Biochemist: The target is a nuclease-related domain-containing protein from Bacillus safensis.

Target sequence: MPDSRGKILGARQIDHLVLLPTGVYIIETKHWRGKILYDYTKNDLGEFSYLFDMMFPEMEEHHRKTLVIRNSKNPFSEDSSKDAQLEILSYGDPALQVRSTAQILQTFLKEKVPSVQWVKGILYFGYKQDQINSVHKKNTDNENPLVICNEKELGVFFQEELRKPEKLSQHDIRKITQLIRNVNDLSS

Starting minibinder: MSEDDIMVKVYIYKYKDDDGKTILKGLLIERDKKTGEVLFAKIMKAELDKKKGKLKILEEEEL

Co-folded model of the target and the binder:
């Protein structure tokens, strides 16, 4: 699987671009450490709904957020029961980031290579060294982006993709490759 | 600046007051993801109903 990075029009970076006879795929990798609540609404949070109110007080309840939850530790604390701490982060909307990047690439490529019909976005949560890959999902209708949480699932996905009807000729793939290289050269 | 350009972090400190109520003290920070600049910060104190997940804001102050 090719591992290249580049800029697309609008100053976007793609972690990985995969070109197959079955299509164009992007993979955005997140190495967030902690328990990940992916694409949760306020109501999905249940007893933790107050986090939504604290972090996003003007946001409508139907909006989906991805939260990273960590326990704060102080190994020298003498008052552990009083100083229980949580650290909660939102790095934005990773699903929207992937969808937006895929759409921009799709628009760019489709203009030059009409056989490109859809750029498939993949959001990959994986980090070998941290081993903290506890991803909890509420939105399971997740074809855009596809959420994958380990290397085995990623491999199975592409094996299944290669069984699908081919959409891109070798000429198309070479032209797409050239287009991406031209964009990278201009931005460098 | 879109909401996806902002990192939101909250630190939460929980304790029980003299009446046995669960109190949250929080520090909310919003940062520009690209520059790391603090765009907004607020401290707050609230009573938490853990079973309902609801807060009663007792104090809050923008920093």
């Amino acid at each position: 699987m090719p591992d290249s990075r580049g800029k697309i029009l609008g100053a976007r970076q793609i972690d990985h671009l995969v070109l197959l006879p079955t299509g164009v795929y992007i993979i955005e990798t997140k190495h967030w450490r902690g328990k990940i609540l992916y694409d949760y609404t306020k109501n999905d949070l249940g007893e933790f709904s107050y986090l939504f109110d604290m972090m996003f007080p003007e946001m409508e309840e139907h909006h989906r957020k991805t939260l990273v939850i960590r326990n704060s530790k102080n190994p020298f604390s003498e008052d552990s029961s009083k100083d229980a701490q949580l650290e909660i982060l939102s790095y934005g909307d990773p699903a929207l980031q992937v969808r937006s990047t895929a759409q921009i690439l799709q628009t760019f490529l489709k203009e030059k290579v009409p056989s490109v019909q859809w750029v498939k976005g993949i959001l990959y949560f994986g980090y070998k060294q941290d081993q903290i890959n506890s991803v909890h999902k509420k939105n399971t209708d997740n074809e855009n982006p596809l959420v994958i949480c380990n290397e085995k699932e990623l491999g199975v996905f592409f094996q299944e993709e290669l069984r699908k009807p081919e959409k891109l000729s070798q000429h198309d793939i070479r032209k797409i490759t050239q287009l991406i290289r031209n964009v990278n050269d201009l931005s460098s | 600046m879109s909401e996806d350009d902002i990192m939101v972090k909250v630190y939460i400190y929980k304790y029980k007051d003299d009446d046995g109520k669960t109190i949250l003290k929080g520090l909310l920070i919003e940062r520009d993801k690209k520059t790391g600049e603090v765009l907004f910060a607020k401290i707050m104190k609230a009573e938490l109903d853990k079973k309902k997940g609801k807060l009663k804001i007792l104090e809050e102050e923008e920093l």

Structural biologist: Every structure and outcome here comes from computation, so each is a plausible but untested prediction.

Biochemist: After K9E and K50R in the binder, how well does it bind?

Structural biologist: Probably less well than before. K9, in the binder's first strand, forms a salt bridge with target E87. Glutamate keeps its contact with target L89 but loses the bridge, and may be repelled by E87. Loop position 50 makes no lasting contact either way. The starting design remains the template, the best so far, on which each mutant is built.

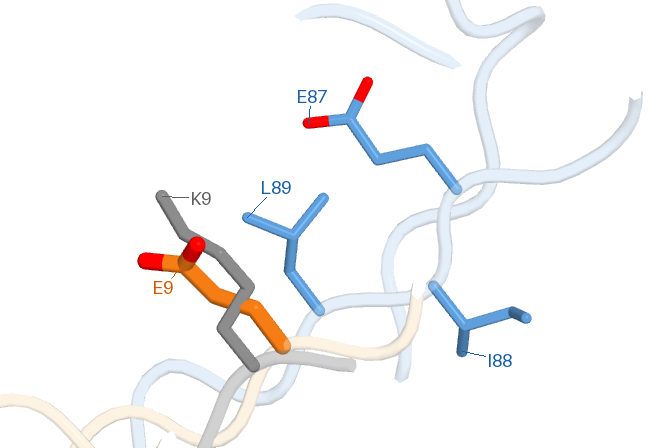
K9E beside target E87, I88 and L89, with the old side chain gray, the new one orange and target residues blue. These views use one predicted model apiece and draw its polar contacts as dashes; the discussion ignores those that don't recur across predictions.

Biochemist: Suppose we introduce V8Y and K33F. What happens to binding?

Structural biologist: Predicted binding decreases, so both are dropped. V8, in the first strand, nestles against target M55 and F56. Tyrosine keeps the backbone hydrogen bond to target S90 but loses M55, perhaps through its bulk. In a binder loop, F33 still rests on target Y91 but cannot donate lysine's hydrogen bond to that residue's backbone.

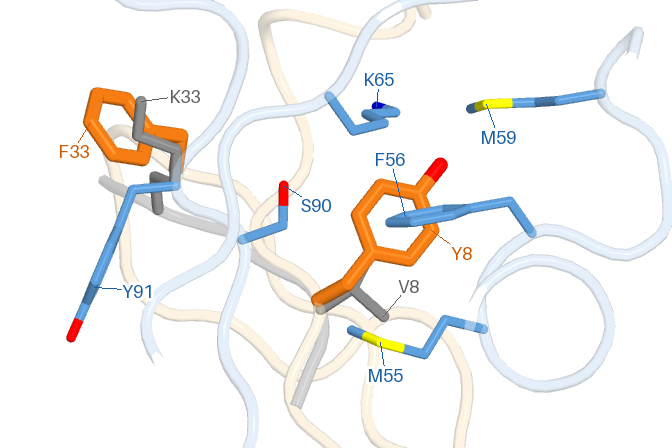
V8Y and K33F with target M55, F56, S90 and Y91.

Biochemist: What's the effect of Y13K and E61K?

Structural biologist: Neutral, by prediction. First-strand position 13 trades contact with target Q85 for a salt bridge to D83 and a hydrogen bond to S77. Such bonds compete with water, which may limit their value. Binder position 61 stays off the interface, and the template stands.

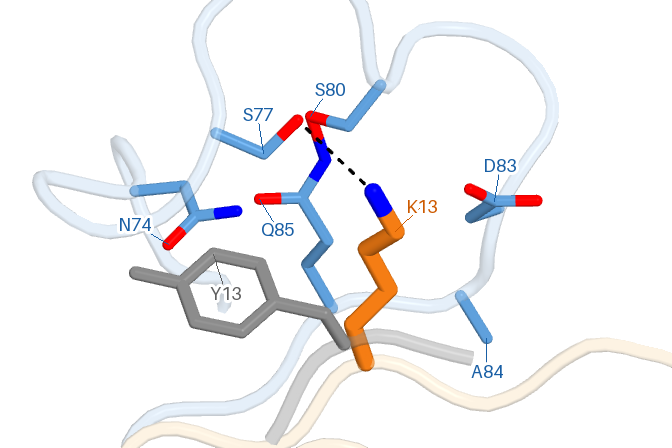
Y13K near target S77, D83 and Q85.

Biochemist: Do M7E and I12V sacrifice binding strength?

Structural biologist: No, modelled strength is preserved, though neither is adopted. Both lie in the first strand. Glutamate leans on target Y91 as methionine does. Valine, one carbon smaller than isoleucine, retains the hydrophobic contacts with target M54 and I88 and the backbone bond to L86.

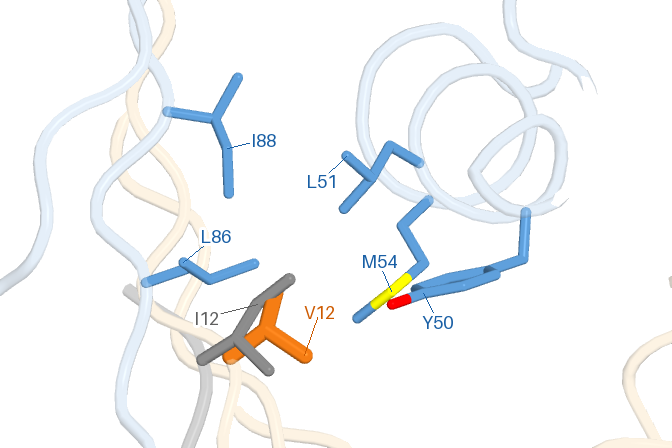
I12V with target M54, L86 and I88.

Biochemist: How well does the mutant with K9Q and K33Q bind?

Structural biologist: Probably better than before, and it becomes the template. Q9 replaces the salt bridge to target E87 with a hydrogen bond, and binder Y11 gains one to E87 too. Q33 preserves both contacts with target Y91. Neutral amides seem to suit these sites, though neither change can be credited alone.

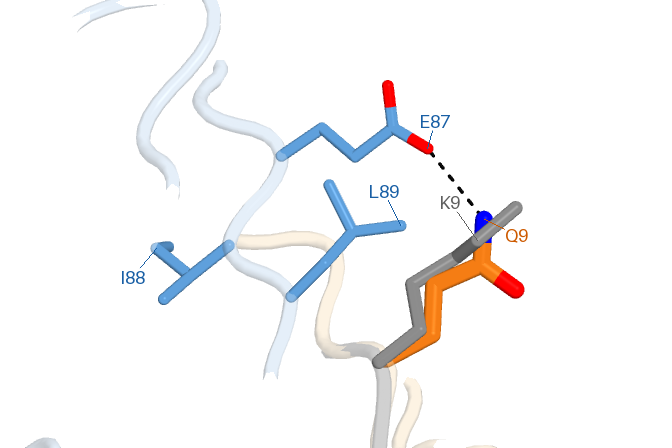
K9Q beside target E87, I88 and L89.

Biochemist: What happens with L24A and Q33M?

Structural biologist: Predicted binding falls sharply, so the template stays. L24, in the second strand, covers target helix residues Y50 and M54, which alanine is too short to reach. Methionine at 33 touches target Y91 without hydrogen bonding, and binder D4 loses its bond to the backbone of target D93. Either change could be responsible.

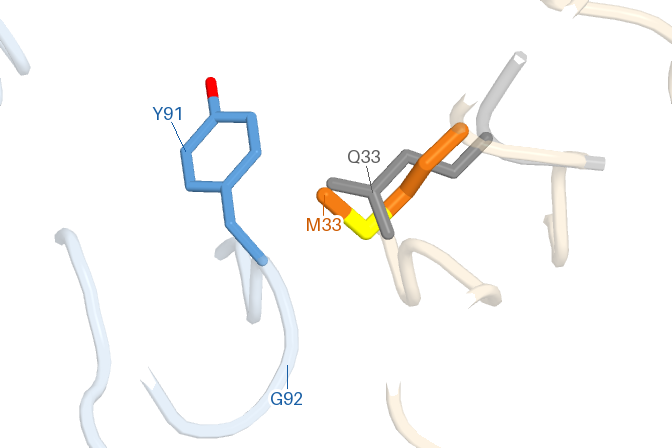
Q33M next to target Y91 and G92.

Biochemist: And the effect of Y11E with L28M?

Structural biologist: Negative in the model, and both are discarded. Y11, in the first strand, lies against target E87 and hydrogen bonds to it. Glutamate replaces that with two neighbouring negative charges, the likely cost. Second-strand position 28 only grazes target M54 and M55 with either side chain.

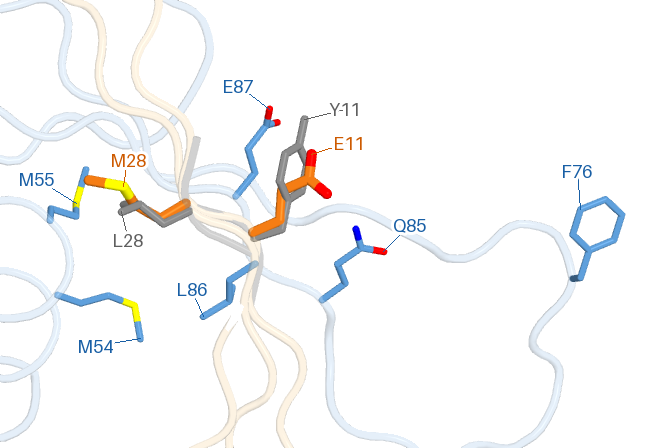
Y11E and L28M with target M54, M55 and E87.

Biochemist: Do I12S and L24M cost binding strength?

Structural biologist: Yes, predicted strength drops, and the template is unchanged. Small, polar serine keeps the backbone bond to target L86 but gives up isoleucine's contacts with M54 and I88. Methionine at 24 holds target M54 and loses Y50. Both thin the hydrophobic cover, which plausibly explains the decline.

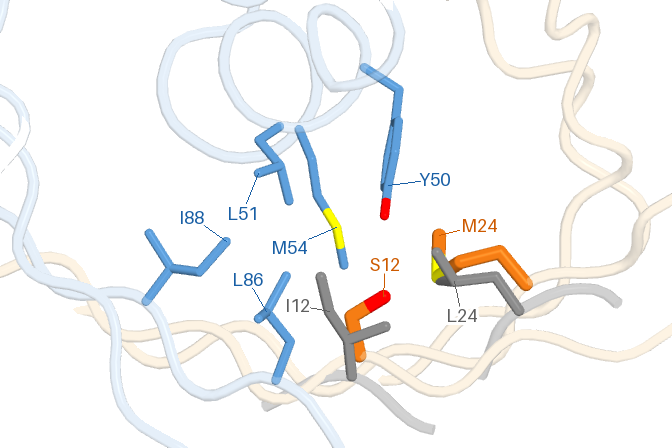
I12S and L24M with target Y50, M54, L86 and I88.

Biochemist: After V8Q and Q33K, how well does it bind?

Structural biologist: Probably far less well, so neither is kept. Q8 hydrogen bonds to the backbone of target M55 and touches F56, but loses valine's snug contact with M55. K33 keeps only its hydrogen bond to target Y91. Since the starting design also has K33, I suspect the polar amide in a greasy site more.

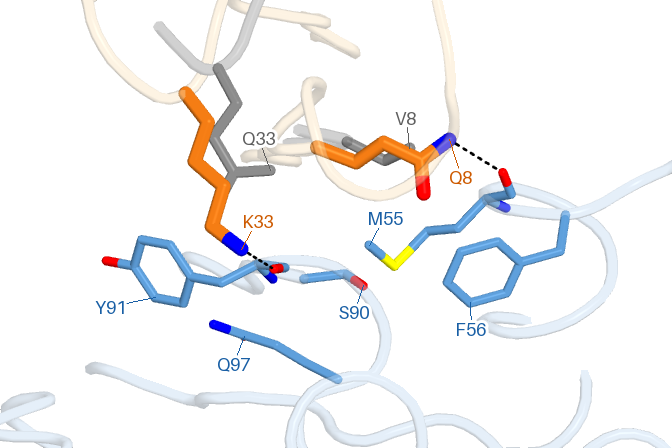
V8Q and Q33K with target M55, F56, S90 and Y91.

Biochemist: Say we introduce Y11R and Y13H. What happens?

Structural biologist: Computed binding stays put, as does the template. R11 forms a salt bridge with target E87 and reaches P75, while H13 keeps target D83 and adds N74. Arginine complements the acid but appears to offer nothing over tyrosine's hydrogen bond.

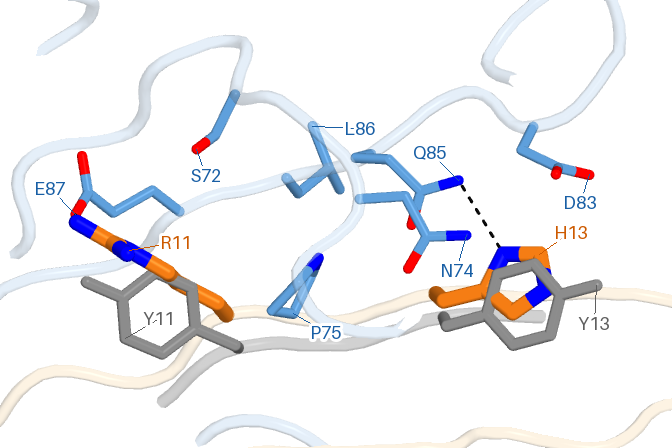
Y11R and Y13H near target N74, P75, D83 and E87.

Biochemist: What do E3V and I12F do to binding?

Structural biologist: Negative, the model says, and both are set aside. Valine removes a salt bridge from binder loop residue E3 to target K65. F12 gains target Y50, L51 and L86 but loses M54, while binder D4 and Q33 lose their hydrogen bonds to the target backbone. The larger ring may nudge the binder out of position.

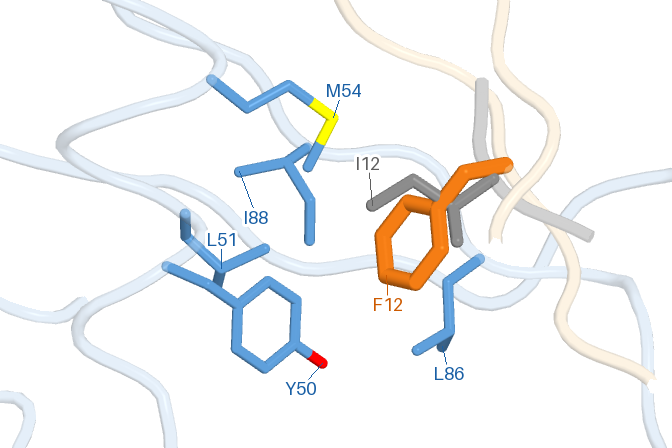
I12F among target Y50, L51, M54, L86 and I88.

Biochemist: Is strength sacrificed with L48I and K50A?

Structural biologist: No, it is predicted to hold, and the template stands. In the third strand, isoleucine meets target Y50 just as its isomer leucine does. Binder K50 merely brushes target E47, so alanine has little to lose.

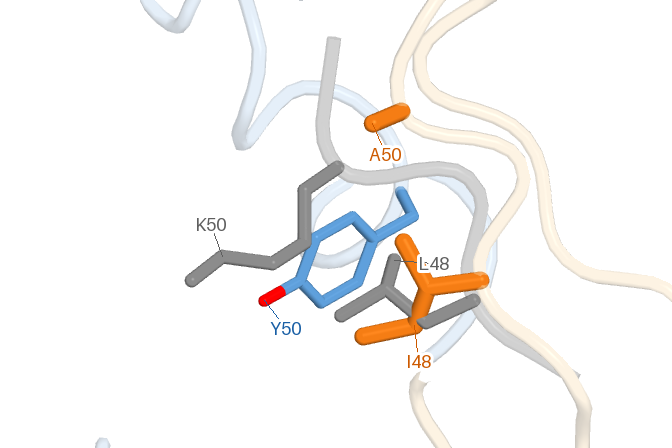
L48I and K50A with target Y50.

Biochemist: How well does it bind after M7Q and I12Y?

Structural biologist: Probably much less well, and neither goes forward. Q7 still touches target Y91. Y12, like phenylalanine, gains target L51 and L86 and loses M54, while binder L55 also loses M54 and D4 its hydrogen bond. As position 7 tolerates glutamate, the likelier cause is a bulky ring bringing a hydroxyl into hydrophobic surroundings.

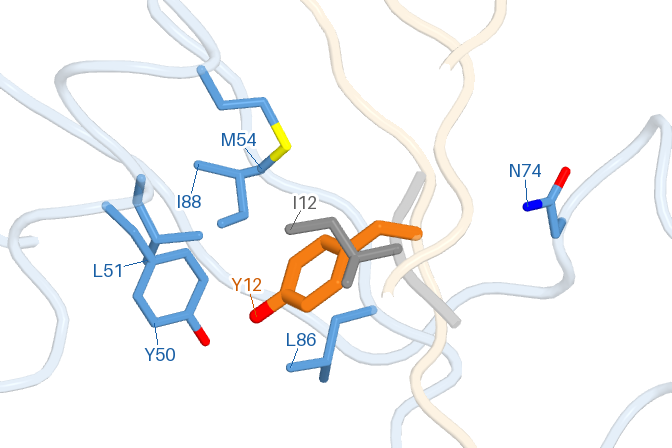
I12Y among target L51, M54, L86 and I88.

Biochemist: What happens if we introduce D4N and V10L?

Structural biologist: Predicted binding increases, giving a new template. Loop residue N4 keeps the hydrogen bond to the backbone of target D93 without bringing a negative charge near that acid. In the first strand, the longer L10 touches target M54 as well as M55 and keeps its backbone bond to I88. Either or both may help.

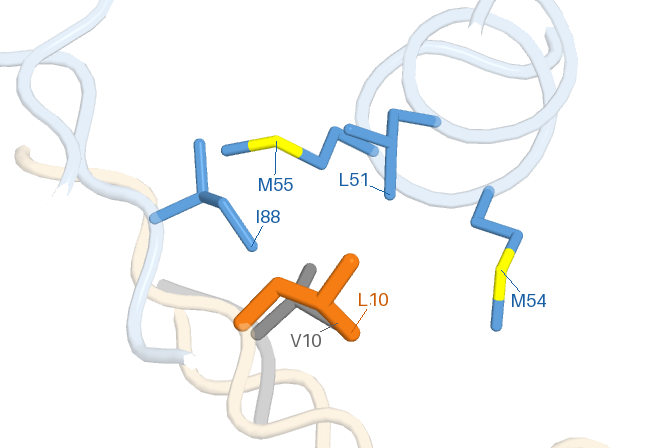
V10L with target L51, M54, M55 and I88.

Biochemist: What's the effect of L10F and L55F?

Structural biologist: Neutral in the prediction, so the leucines stay. F10 adds side-chain contact with target I88, and F55, in the fourth strand, swaps target Y50 for D53 while holding M54. Binder V8 and L28 lose target M55, so the rings seem to redistribute the packing without improving it.

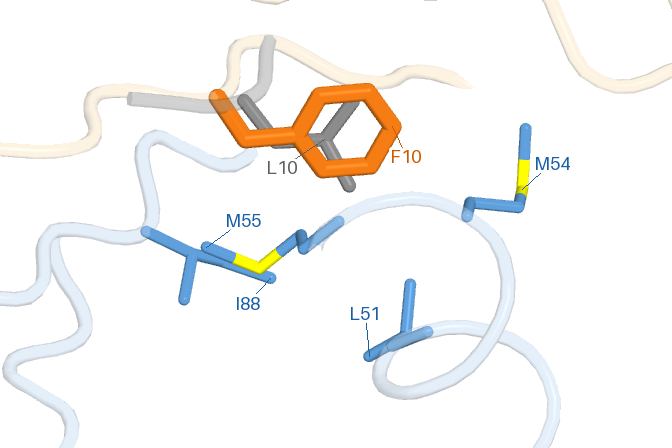
L10F with target L51, M54, M55 and I88.

Biochemist: Do L27R and K50E sacrifice binding strength?

Structural biologist: No, modelled strength improves, and this mutant becomes the template. Second-strand L27 touches target F76, whereas arginine makes no persistent contact, and binder position 50 makes none before or after. The contacts don't explain this gain.

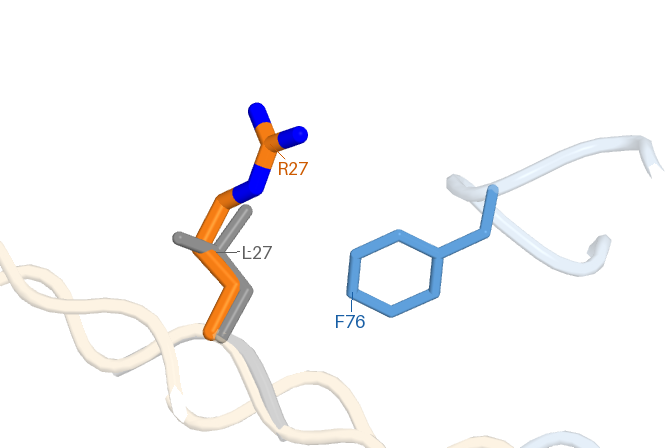
L27R near target F76.

Biochemist: Which design is best overall?

Structural biologist: That last mutant, carrying D4N, K9Q, V10L, L27R, K33Q and K50E. It is predicted to bind far better than the starting design, with a confidently modelled interface.

Final sequence: MSENDIMVQLYIYKYKDDDGKTILKGRLIERDQKTGEVLFAKIMKAELDEKKGKLKILEEEEL

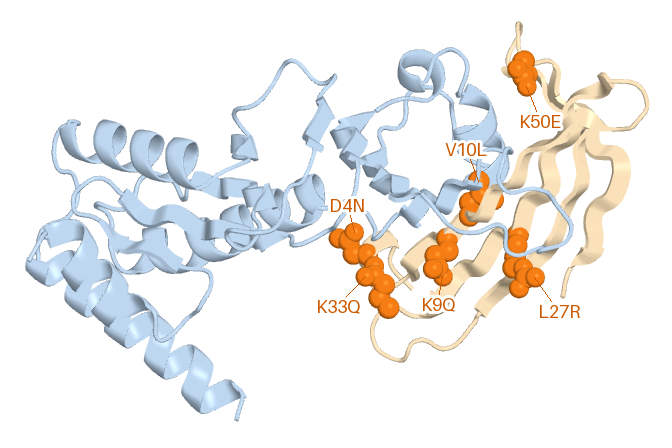
The final complex, with the target pale blue, the binder pale orange and side chains that differ from the start as orange spheres.

Biochemist: So what does this target want from a binder?

Structural biologist: The predictions favor a strand that pairs with the target's own, with binder positions 8, 10, 12 and 14 making backbone hydrogen bonds to target S90, I88, L86 and A84. Its hydrophobic side chains cover target L51, M54, M55, F56 and I88: valine at 8, leucine or phenylalanine at 10, and isoleucine or valine at 12. Binder L24, M44, L48 and L55 extend that cover over target Y50 and M54.

For the polar contacts, they favor glutamine at 9 and tyrosine or arginine at 11 facing target E87, amides at 4 and 33 bonding to the backbones of target D93 and Y91, and E3 paired with target K65. Binder positions 7, 13 and 50 look permissive.

Since the changes come in pairs, the warnings are inferences: avoid acids at 9 and 11, aromatic or polar side chains at 8 and 12, a short side chain at 24, and residues at 33 that cannot donate a hydrogen bond.